# Side-chain swaps in a minibinder against a Halomonas N-acetyltransferase

Target, [ribosomal protein bS18]-alanine N-acetyltransferase from Halomonas: MITELRDNDVSALEALEACALSGVSTALLREALEADTACVMGNWQENQLIGYALLARLPYDAELQAIGVRPEQRGQGVGDRLLKAVLAVAARWQSERVLLEVRESNAAAIRLYQGAGFQQDGFRRNYYPAADGGAGQESALLMSRSV

Starting minibinder, 94 residues: MSEREREYVARMRALHRELEEFLRQATSLDPELSPEERALLKEFVRAIIDYLRAQSGAQPVPAIEKEVLRMSRNFGERVSDEEILEIVREFLAE

A model of the two together, with the target as the first chain:
């Protein structure tokens, strides 16, 4: 069941992110639950939060800032359902596009986004800390989809 | 959204789409922006800063920098974060 998360869901959301490791901070998640310019969609299974997506409202676009799924629930369509939910939110906001950024090495997320109609339209050099924990950095792919 | 806010948003949007088109039409893989491209980027960054100030008034420099970077994505490989931040710092130092 997909619902919009609210302030009283903060503990469940933080617990989910601790295992999903989507790359966003606890502070960002708390801020998003309180902001009228953000929407956090959650997927619940048997009273457990198994996935979430954070969509931020921009003046004429929207940004998917995070999508996280419990490791044991990956590969079961949770990401697809969450993407559909946030695309519906962007449509209600009358956003022109949904934008996102993703590590270039994150093949699973890139496949998920491509399957939902996102296309790469750029990248940011040295945007992320290196995935292997080394001293270097990793580029971000910039992807978007018309709403 | 107020009529004033719509005017700021329309200005930002127009510059954003114009810059995207200008950079897309460029045939060079040259990492440096032309003077015309840089001037348009400066206009766009200024429009974002004006919008942010109209929304929230005074903000700390790091918060302005973060929001400008977030709103100025999707120019592909032609525009780096550091180029954008230099422009922001120039405007805020004035």
């Amino acid at each position: 069941m997909i619902t919009e998360l609210r302030d009283n869901d903060v503990s469940a959301l933080e617990a989910l992110e601790a295992c999903a490791l989507s790359g966003v901070s606890t502070a960002l998640l708390r801020e998003a639950l309180e902001a009228d310019t953000a929407c956090v969609m959650g997927n619940w299974q048997e009273n457990q939060l198994i996935g979430y997506a954070l969509l931020a409202r921009l003046p004429y676009d929207a940004e998917l800032q995070a999508i996280g799924v419990r490791p044991e629930q990956r590969g079961q369509g949770v990401g697809d359902r969450l993407l559909k939910a946030v695309l519906a939110v962007a449509a209600r906001w009358q956003s022109e596009r949904v934008l996102l950024e993703v590590r270039e090495s994150n093949a699973a997320a890139i496949r998920l986004y491509q399957g939902a109609g996102f296309q790469q339209d750029g990248f940011r050099r040295n945007y992320y800390p290196a995935a292997d924990g080394g001293a270097g950095q990793e580029s971000a792919l910039l992807m978007s989809r018309s709403v | 959204m107020s009529e004033r806010e719509r005017e700021y948003v329309a200005r930002m949007r127009a510059l954003h789409r114009e810059l995207e088109e200008f950079l897309r039409q460029a045939t060079s893989l040259d990492p440096e922006l032309s003077p015309e491209e840089r001037a348009l980027l400066k206009e766009f960054v200024r429009a974002i800063i004006d919008y942010l100030r109209a929304q929230s008034g005074a903000q700390p420099v790091p918060a302005i920098e973060k929001e400008v970077l977030r709103m100025s994505r999707n120019f592909g490989e032609r525009v780096s974060d550091e180029e954008i931040l230099e422009i922001v710092r120039e405007f805020l130092a004035e």

The site combined a target loop bearing P59, Y60 and D61, a neighboring surface including E63, E96, R97, L99 and E101, and the stretch around F123 and R124. Binder helix 1 lay against target P59, Y60 and the nearby charges, while helices 2 and 3 also touched P59. The binder loop after helix 3 ran across the target's strands to F123, and helix 4 reached R124.

All structures and outcomes were computed rather than measured, with each swap judged by how a predictive model rated the interface.

## Design 1: E20R + E77R + D81Q

Three acidic binder residues were replaced: E20 and D81 had formed salt bridges with target R97 and R124, respectively, and E77 had rested against target F123. The design was predicted to bind far worse, so the starting sequence remained the running best. The binder could not be placed reliably. Losing two ion pairs while bringing arginines toward an arginine-rich surface was a likely cause.

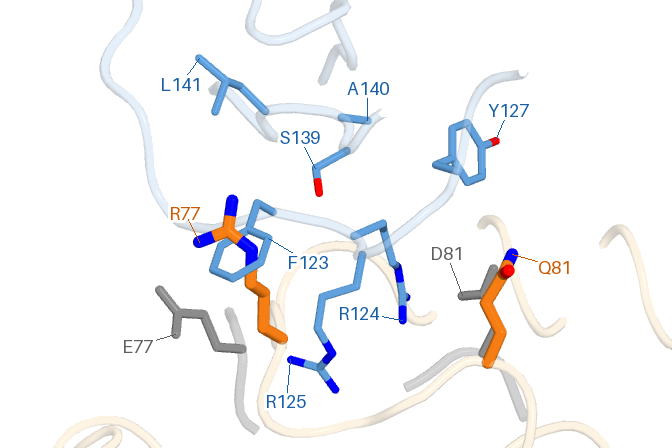
E77R and D81Q laid onto the earlier pose near target F123, R124 and R125, with old side chains gray, new ones orange and target residues blue. Only one of the repeated predictions is pictured each time, with dashes for its possible hydrogen bonds; the text goes by what most predictions agree on, which may be fewer bonds.

## Design 2: F44M

F44, in binder helix 2, had only grazed target Y60. Methionine was computed to be unfavorable and was not kept. It too scarcely reached Y60, while binder L69 and R73 gained hydrogen bonds to target R124 and L100. These contacts did not explain the decline.

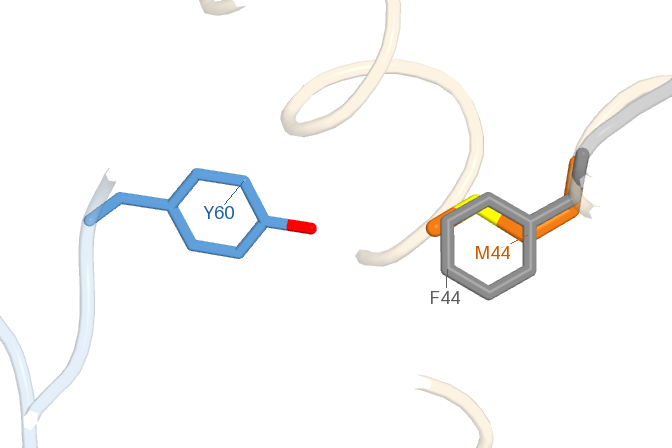
F44M beside target Y60.

## Design 3: V9F + E77M + S80Q

Binder V9 had touched target P59 from helix 1. In the binder loop, E77 had met target F123 and S80 had lacked a regular partner. Predicted binding was worse, and the swaps were dropped.

F9 still touched target P59, the M77 backbone hydrogen-bonded to target R124, and Q80 bonded to the backbone of target F123 and R125. However, the binder shifted, and its M12 lost target P59 and Y60. Disturbed packing along helix 1 may have outweighed the new bonds.

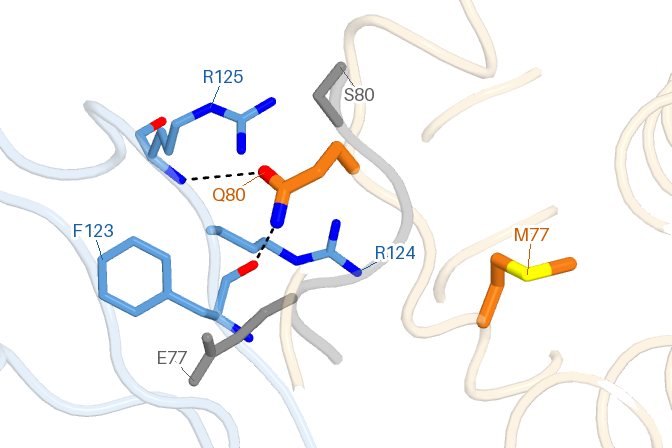
E77M and S80Q near target F123, R124 and R125, with the old binder laid onto the new pose.

## Design 4: E77D

Binder loop residue E77, which had leaned on target F123, was shortened by one methylene group. This design was predicted to bind better and became the running best. D77 made a main-chain hydrogen bond with target F123, lay against R124 and R125, and engaged R125 through both a salt bridge and a bond to its backbone. With charge unchanged, the gain probably came from geometry, the shorter side chain positioning its carboxylate while letting the two backbones meet.

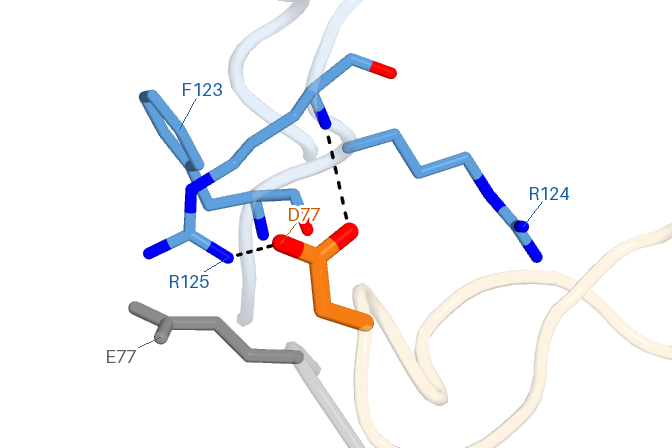
E77D with target F123, R124 and R125.

## Design 5: H16R + N74Q + D77E

Binder H16 had packed against and hydrogen-bonded to target Y60, N74 had touched target L99, and D77 had held target F123 through R125. The combination was computed to be strongly unfavorable and was discarded. No dependable pose emerged. Undoing E77D presumably contributed, and arginine may have fitted poorly where the histidine ring had met Y60.

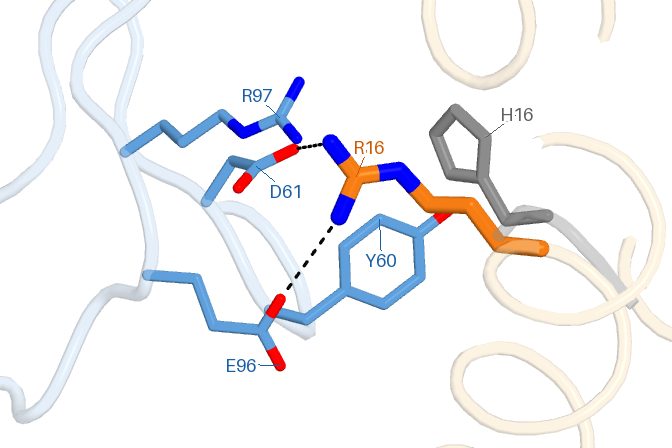
H16R near target Y60, D61, E96 and R97.

## Design 6: R13K

R13, in binder helix 1, had lain against target Y60 and formed a salt bridge with target E96. Lysine left predicted binding essentially unchanged, and the running best kept arginine. K13 preserved both interactions, although binder R73 lost its packing against target E101. Either long, positive side chain apparently served here.

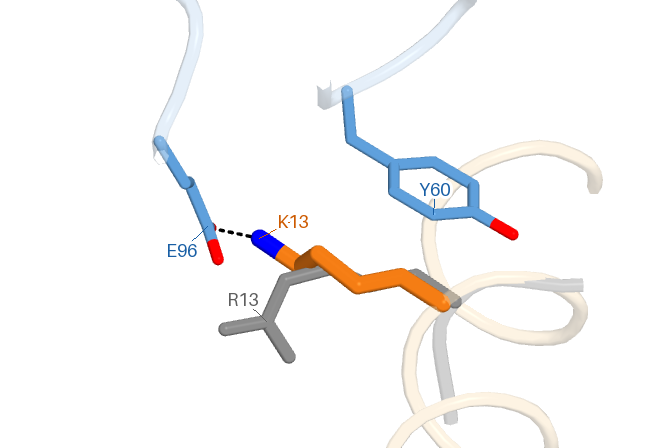
R13K with target Y60 and E96.

## Design 7: R13E + R17M + M71L

Binder R13 and R17 had both contacted target Y60 and paired with E96, and R17 had also paired with target D61. M71, in binder helix 3, had touched target P59. The design was predicted to bind far worse and was set aside. Its placement was uncertain, plausibly because the target's acidic patch lost two positive partners and faced a new negative charge.

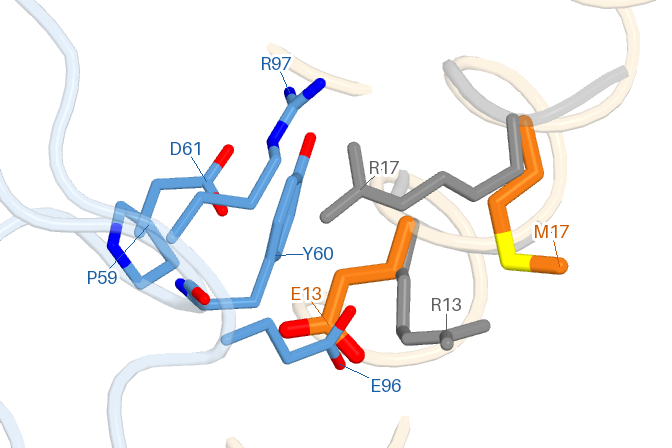
R17M and R13E laid onto the earlier pose near target Y60, D61 and E96.

## Design 8: D77P

Binder D77 had used both backbone and side chain to engage target F123 through R125. Proline was computed to be unfavorable, so aspartate stayed. P77 made no lasting contact with the target. Proline has neither a backbone NH nor a charge, and it restricts loop shape, any of which could account for the loss.

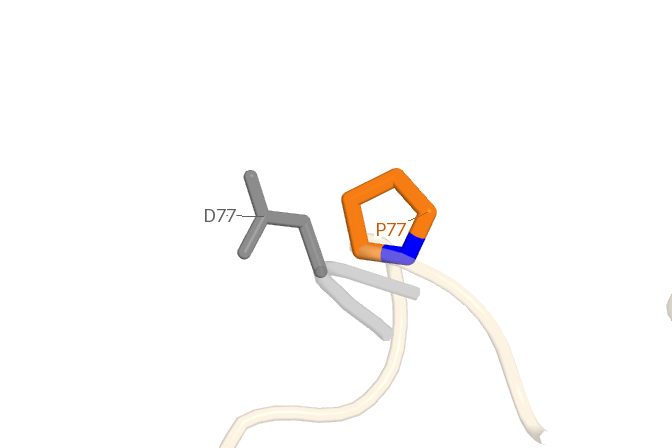
D77P, with the old binder laid onto the new pose and no target residue close enough to draw.

## Design 9: R13K + R70Q + N74H

Binder R13 had contacted target Y60 and E96, R70 in helix 3 had paired with target E63, and loop residue N74 had touched target L99. Together the swaps were predicted to improve binding, and all three entered the running best.

K13 kept the old contacts, and Q70 traded the salt bridge for packing against target L58. H74 reached target L99, L142 and M143 and hydrogen-bonded to D121, suggesting that a polar ring suited this largely nonpolar surface. Because R13K alone had been neutral, the gain probably involved one or both of the other swaps.

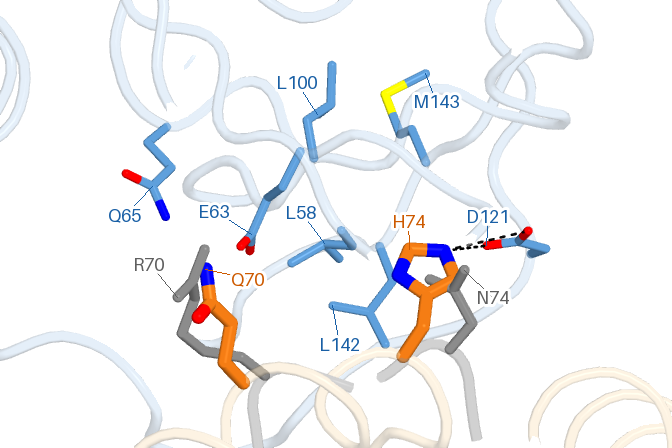
N74H and R70Q among target L58, E63, D121, L142 and M143.

## Design 10: E83L

E83, in binder helix 4, had made no consistent contact with the target. Leucine was computed to be favorable and was carried forward. L83 also stayed off the interface, but binder D77 gained packing against target F123. An indirect effect on the preceding loop was possible, though the contacts did not establish one.

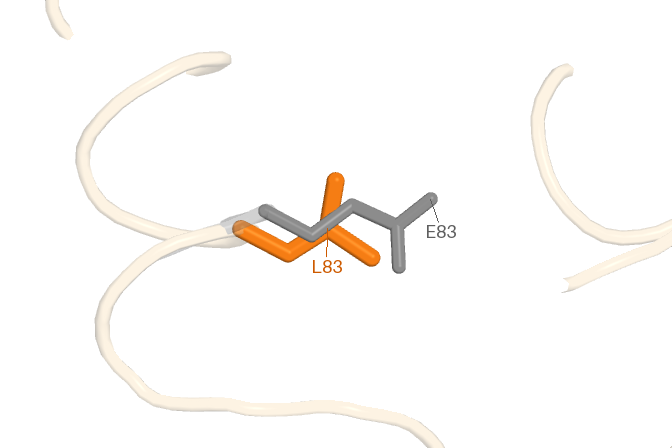
E83L, with no target residue near enough to be shown.

## Design 11: M12R + E20S + F44M

In binder helix 1, M12 had covered target P59 and Y60, and E20 had paired with target R97. Binder F44 had lightly brushed Y60. Predicted binding fell sharply, leaving the running best unchanged. No trustworthy arrangement of the complex was found. F44M had already been unfavorable alone, and placing a charge against two rings while removing a salt bridge probably added to the cost.

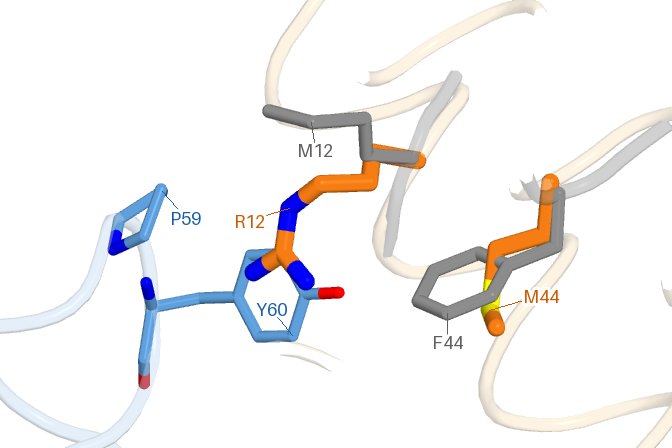
M12R and F44M laid onto the earlier pose beside target P59 and Y60.

## Design 12: E18A + A26S + E67F

None of these binder residues had steadily touched the target: E18 sat in helix 1, A26 in a loop and E67 in helix 3. The design was predicted to bind better and became the running best. A18 and S26 remained out of contact, whereas F67 settled against target P59 and binder M71 gained target L58. Aromatic rings pack well against proline, making F67 the likeliest contributor, although it was not tested alone.

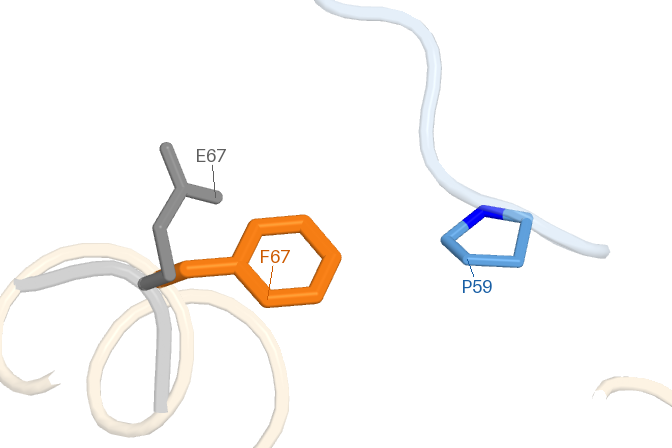
E67F beside target P59.

## Design 13: M71L + G76F + D81F

Binder M71 had spanned target L58, P59 and Y60, loop residue G76 had skimmed target F123, R124 and L142, and D81 had paired with target R124. These swaps were computed to be highly unfavorable and were not retained.

L71 reached only target L58, F76 hardly met target R124, and F81 lay against target R124 and Y127 without the salt bridge. Binder D77 lost part of its hold and K66 lost its pairing with target E31, although binder R73 gained one with target E101. The damage appeared to be spread across several positions.

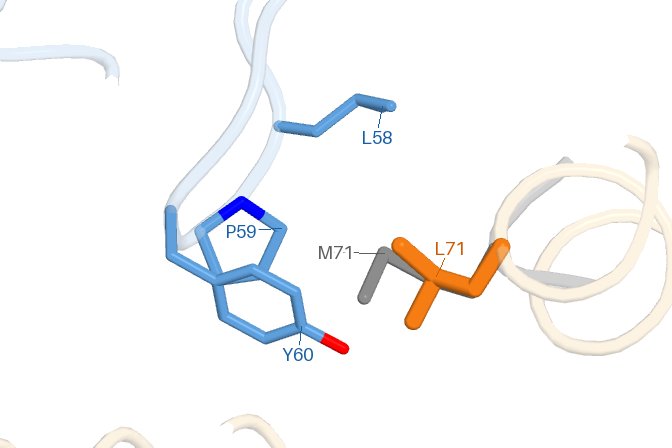
M71L with target L58, P59 and Y60.

## Design 14: M12A + K66N + M71Q

Binder M12 and M71 had both lain against target P59 and Y60, with M71 also reaching L58. K66, in binder helix 3, had formed a salt bridge with target E31. The design was predicted to bind worse and was dropped. A12 only grazed target Y60, N66 had no regular partner, and Q71 retained just target P59. Thinner nonpolar packing and the lost ion pair were both plausible causes.

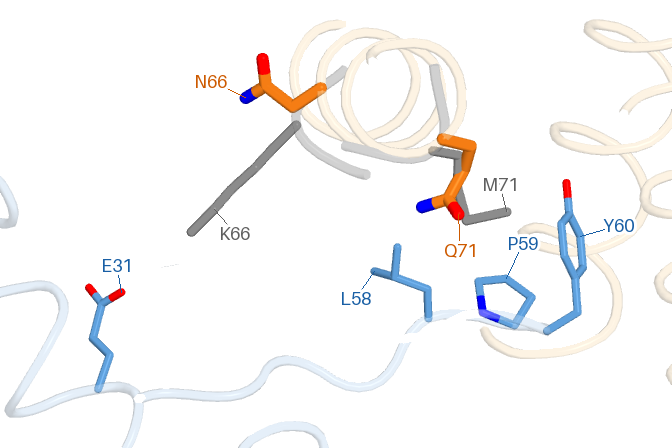
M71Q and K66N with target E31, L58, P59 and Y60.

## Design 15: K13L

Binder K13 had rested on target Y60 while pairing with target E96. Leucine was computed to be very unfavorable, and lysine was kept. This single swap left the binder without a reliable pose. Since arginine and lysine had been interchangeable, the position probably needed a positive charge on a long side chain.

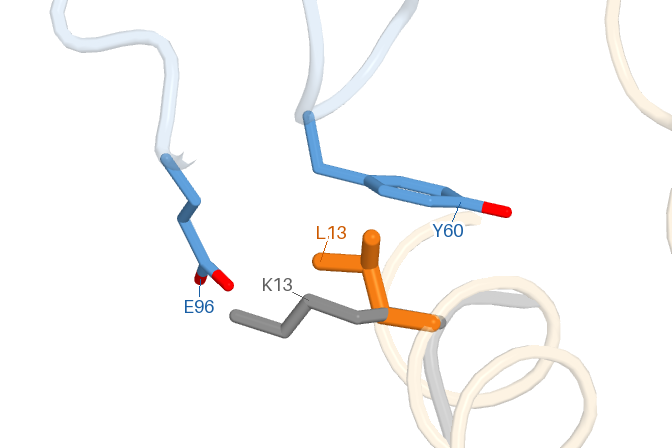
K13L laid onto the earlier pose near target Y60 and E96.

## Design 16: G76Q

G76, in the binder loop, had made only glancing contact with target F123, R124 and L142. With glutamine the binder was predicted to bind worse, so glycine remained. Q76 did add a hydrogen bond to the backbone of target D121. The loop may have depended more on glycine's small size or backbone freedom.

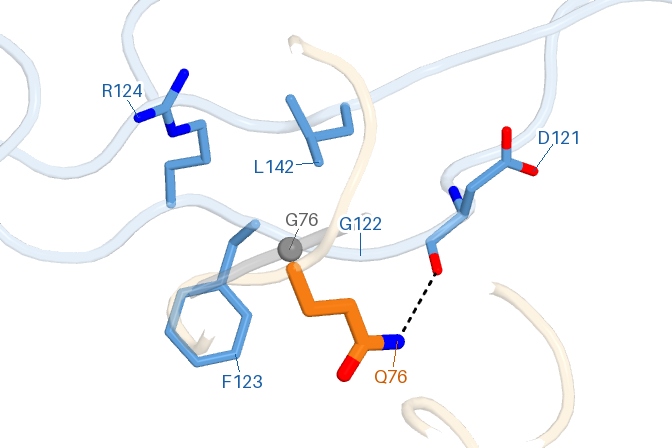
G76Q near target D121, F123, R124 and L142.

## Design 17: S80D

Binder loop residue S80 had sat at the fringe of target R124. Aspartate was computed to be roughly neutral and was not adopted. D80 remained just as marginal, suggesting that a complementary charge offered little without forming a salt bridge.

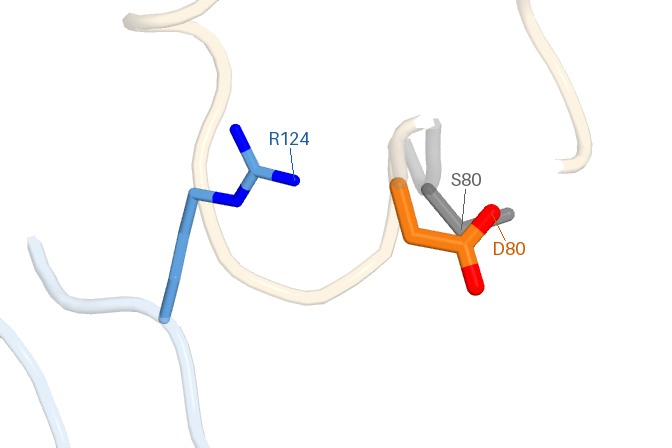
S80D beside target R124.

## Design 18: R73N + D77L + D81N

Binder R73 had paired with target E63 and touched E101, D77 had engaged target F123 through R125, and D81 had paired with target R124. Far worse binding was predicted, and the running best stood. The complex could not be modelled with confidence, probably because the loop and the start of helix 4 lost their charged anchors together.

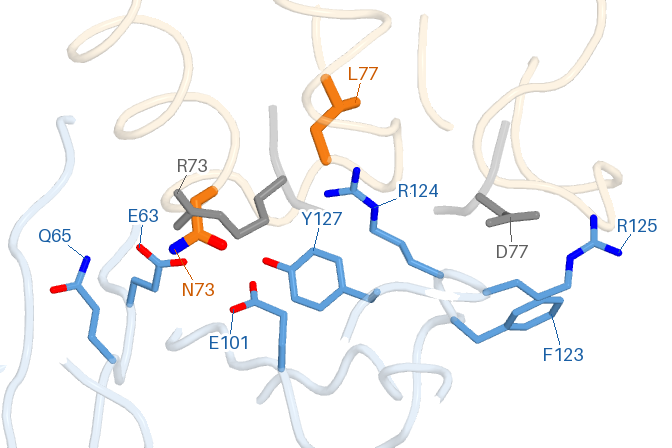
R73N and D77L laid onto the earlier pose near target E63, E101, F123, R124 and R125.

## The final design and what the predictions favored

Design 12 was the overall best and was predicted to bind far better than the start. It carried R13K + E18A + A26S + E67F + R70Q + N74H + E77D + E83L.

Final sequence: MSEREREYVARMKALHRALEEFLRQSTSLDPELSPEERALLKEFVRAIIDYLRAQSGAQPVPAIEKFVLQMSRHFGDRVSDELILEIVREFLAE

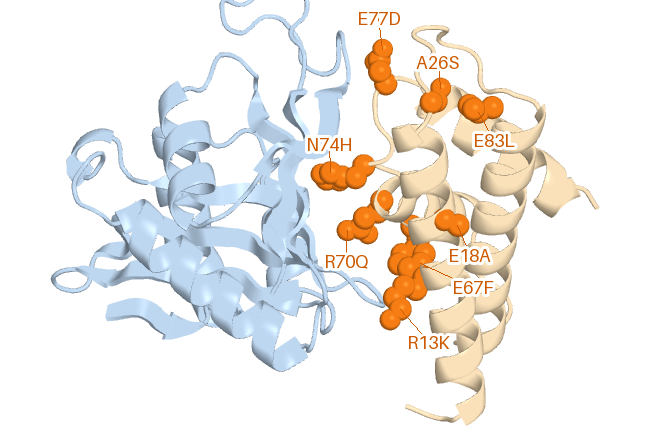
The whole final complex, with the target pale blue, the binder pale orange and side chains that differ from the start as orange spheres.

The predictions favored a nonpolar enclosure around target L58, P59 and Y60, built from binder V9, M12, Y51, F67 and M71, with H16 hydrogen-bonding to Y60. Every design that replaced either methionine fared worse, though always alongside other swaps. Binder Q70 and H74, introduced together, extended the packing: in the final model, Q70 touched target L58 and hydrogen-bonded to E63, while H74 covered target L99 and L142.

Around this core, the predictions favored matched charges. The clearest preferences were lysine or arginine at binder position 13, facing target E96, and aspartate at 77, facing target F123 through R125. Evidence for the other pairs came only from combined swaps: binder R17 with target D61 and E96, E20 with target R97, K66 with target E31, R73 with target E63, and D81 with target R124. Away from the interface, leucine was preferred to glutamate at binder position 83, for unclear reasons.

Binder swaps computed to be unfavorable on their own were leucine at 13, methionine at 44, glutamine at 76 and proline at 77. The predictions also argued against removing several salt bridges at once, and against counting on an extra hydrogen bond to improve a design.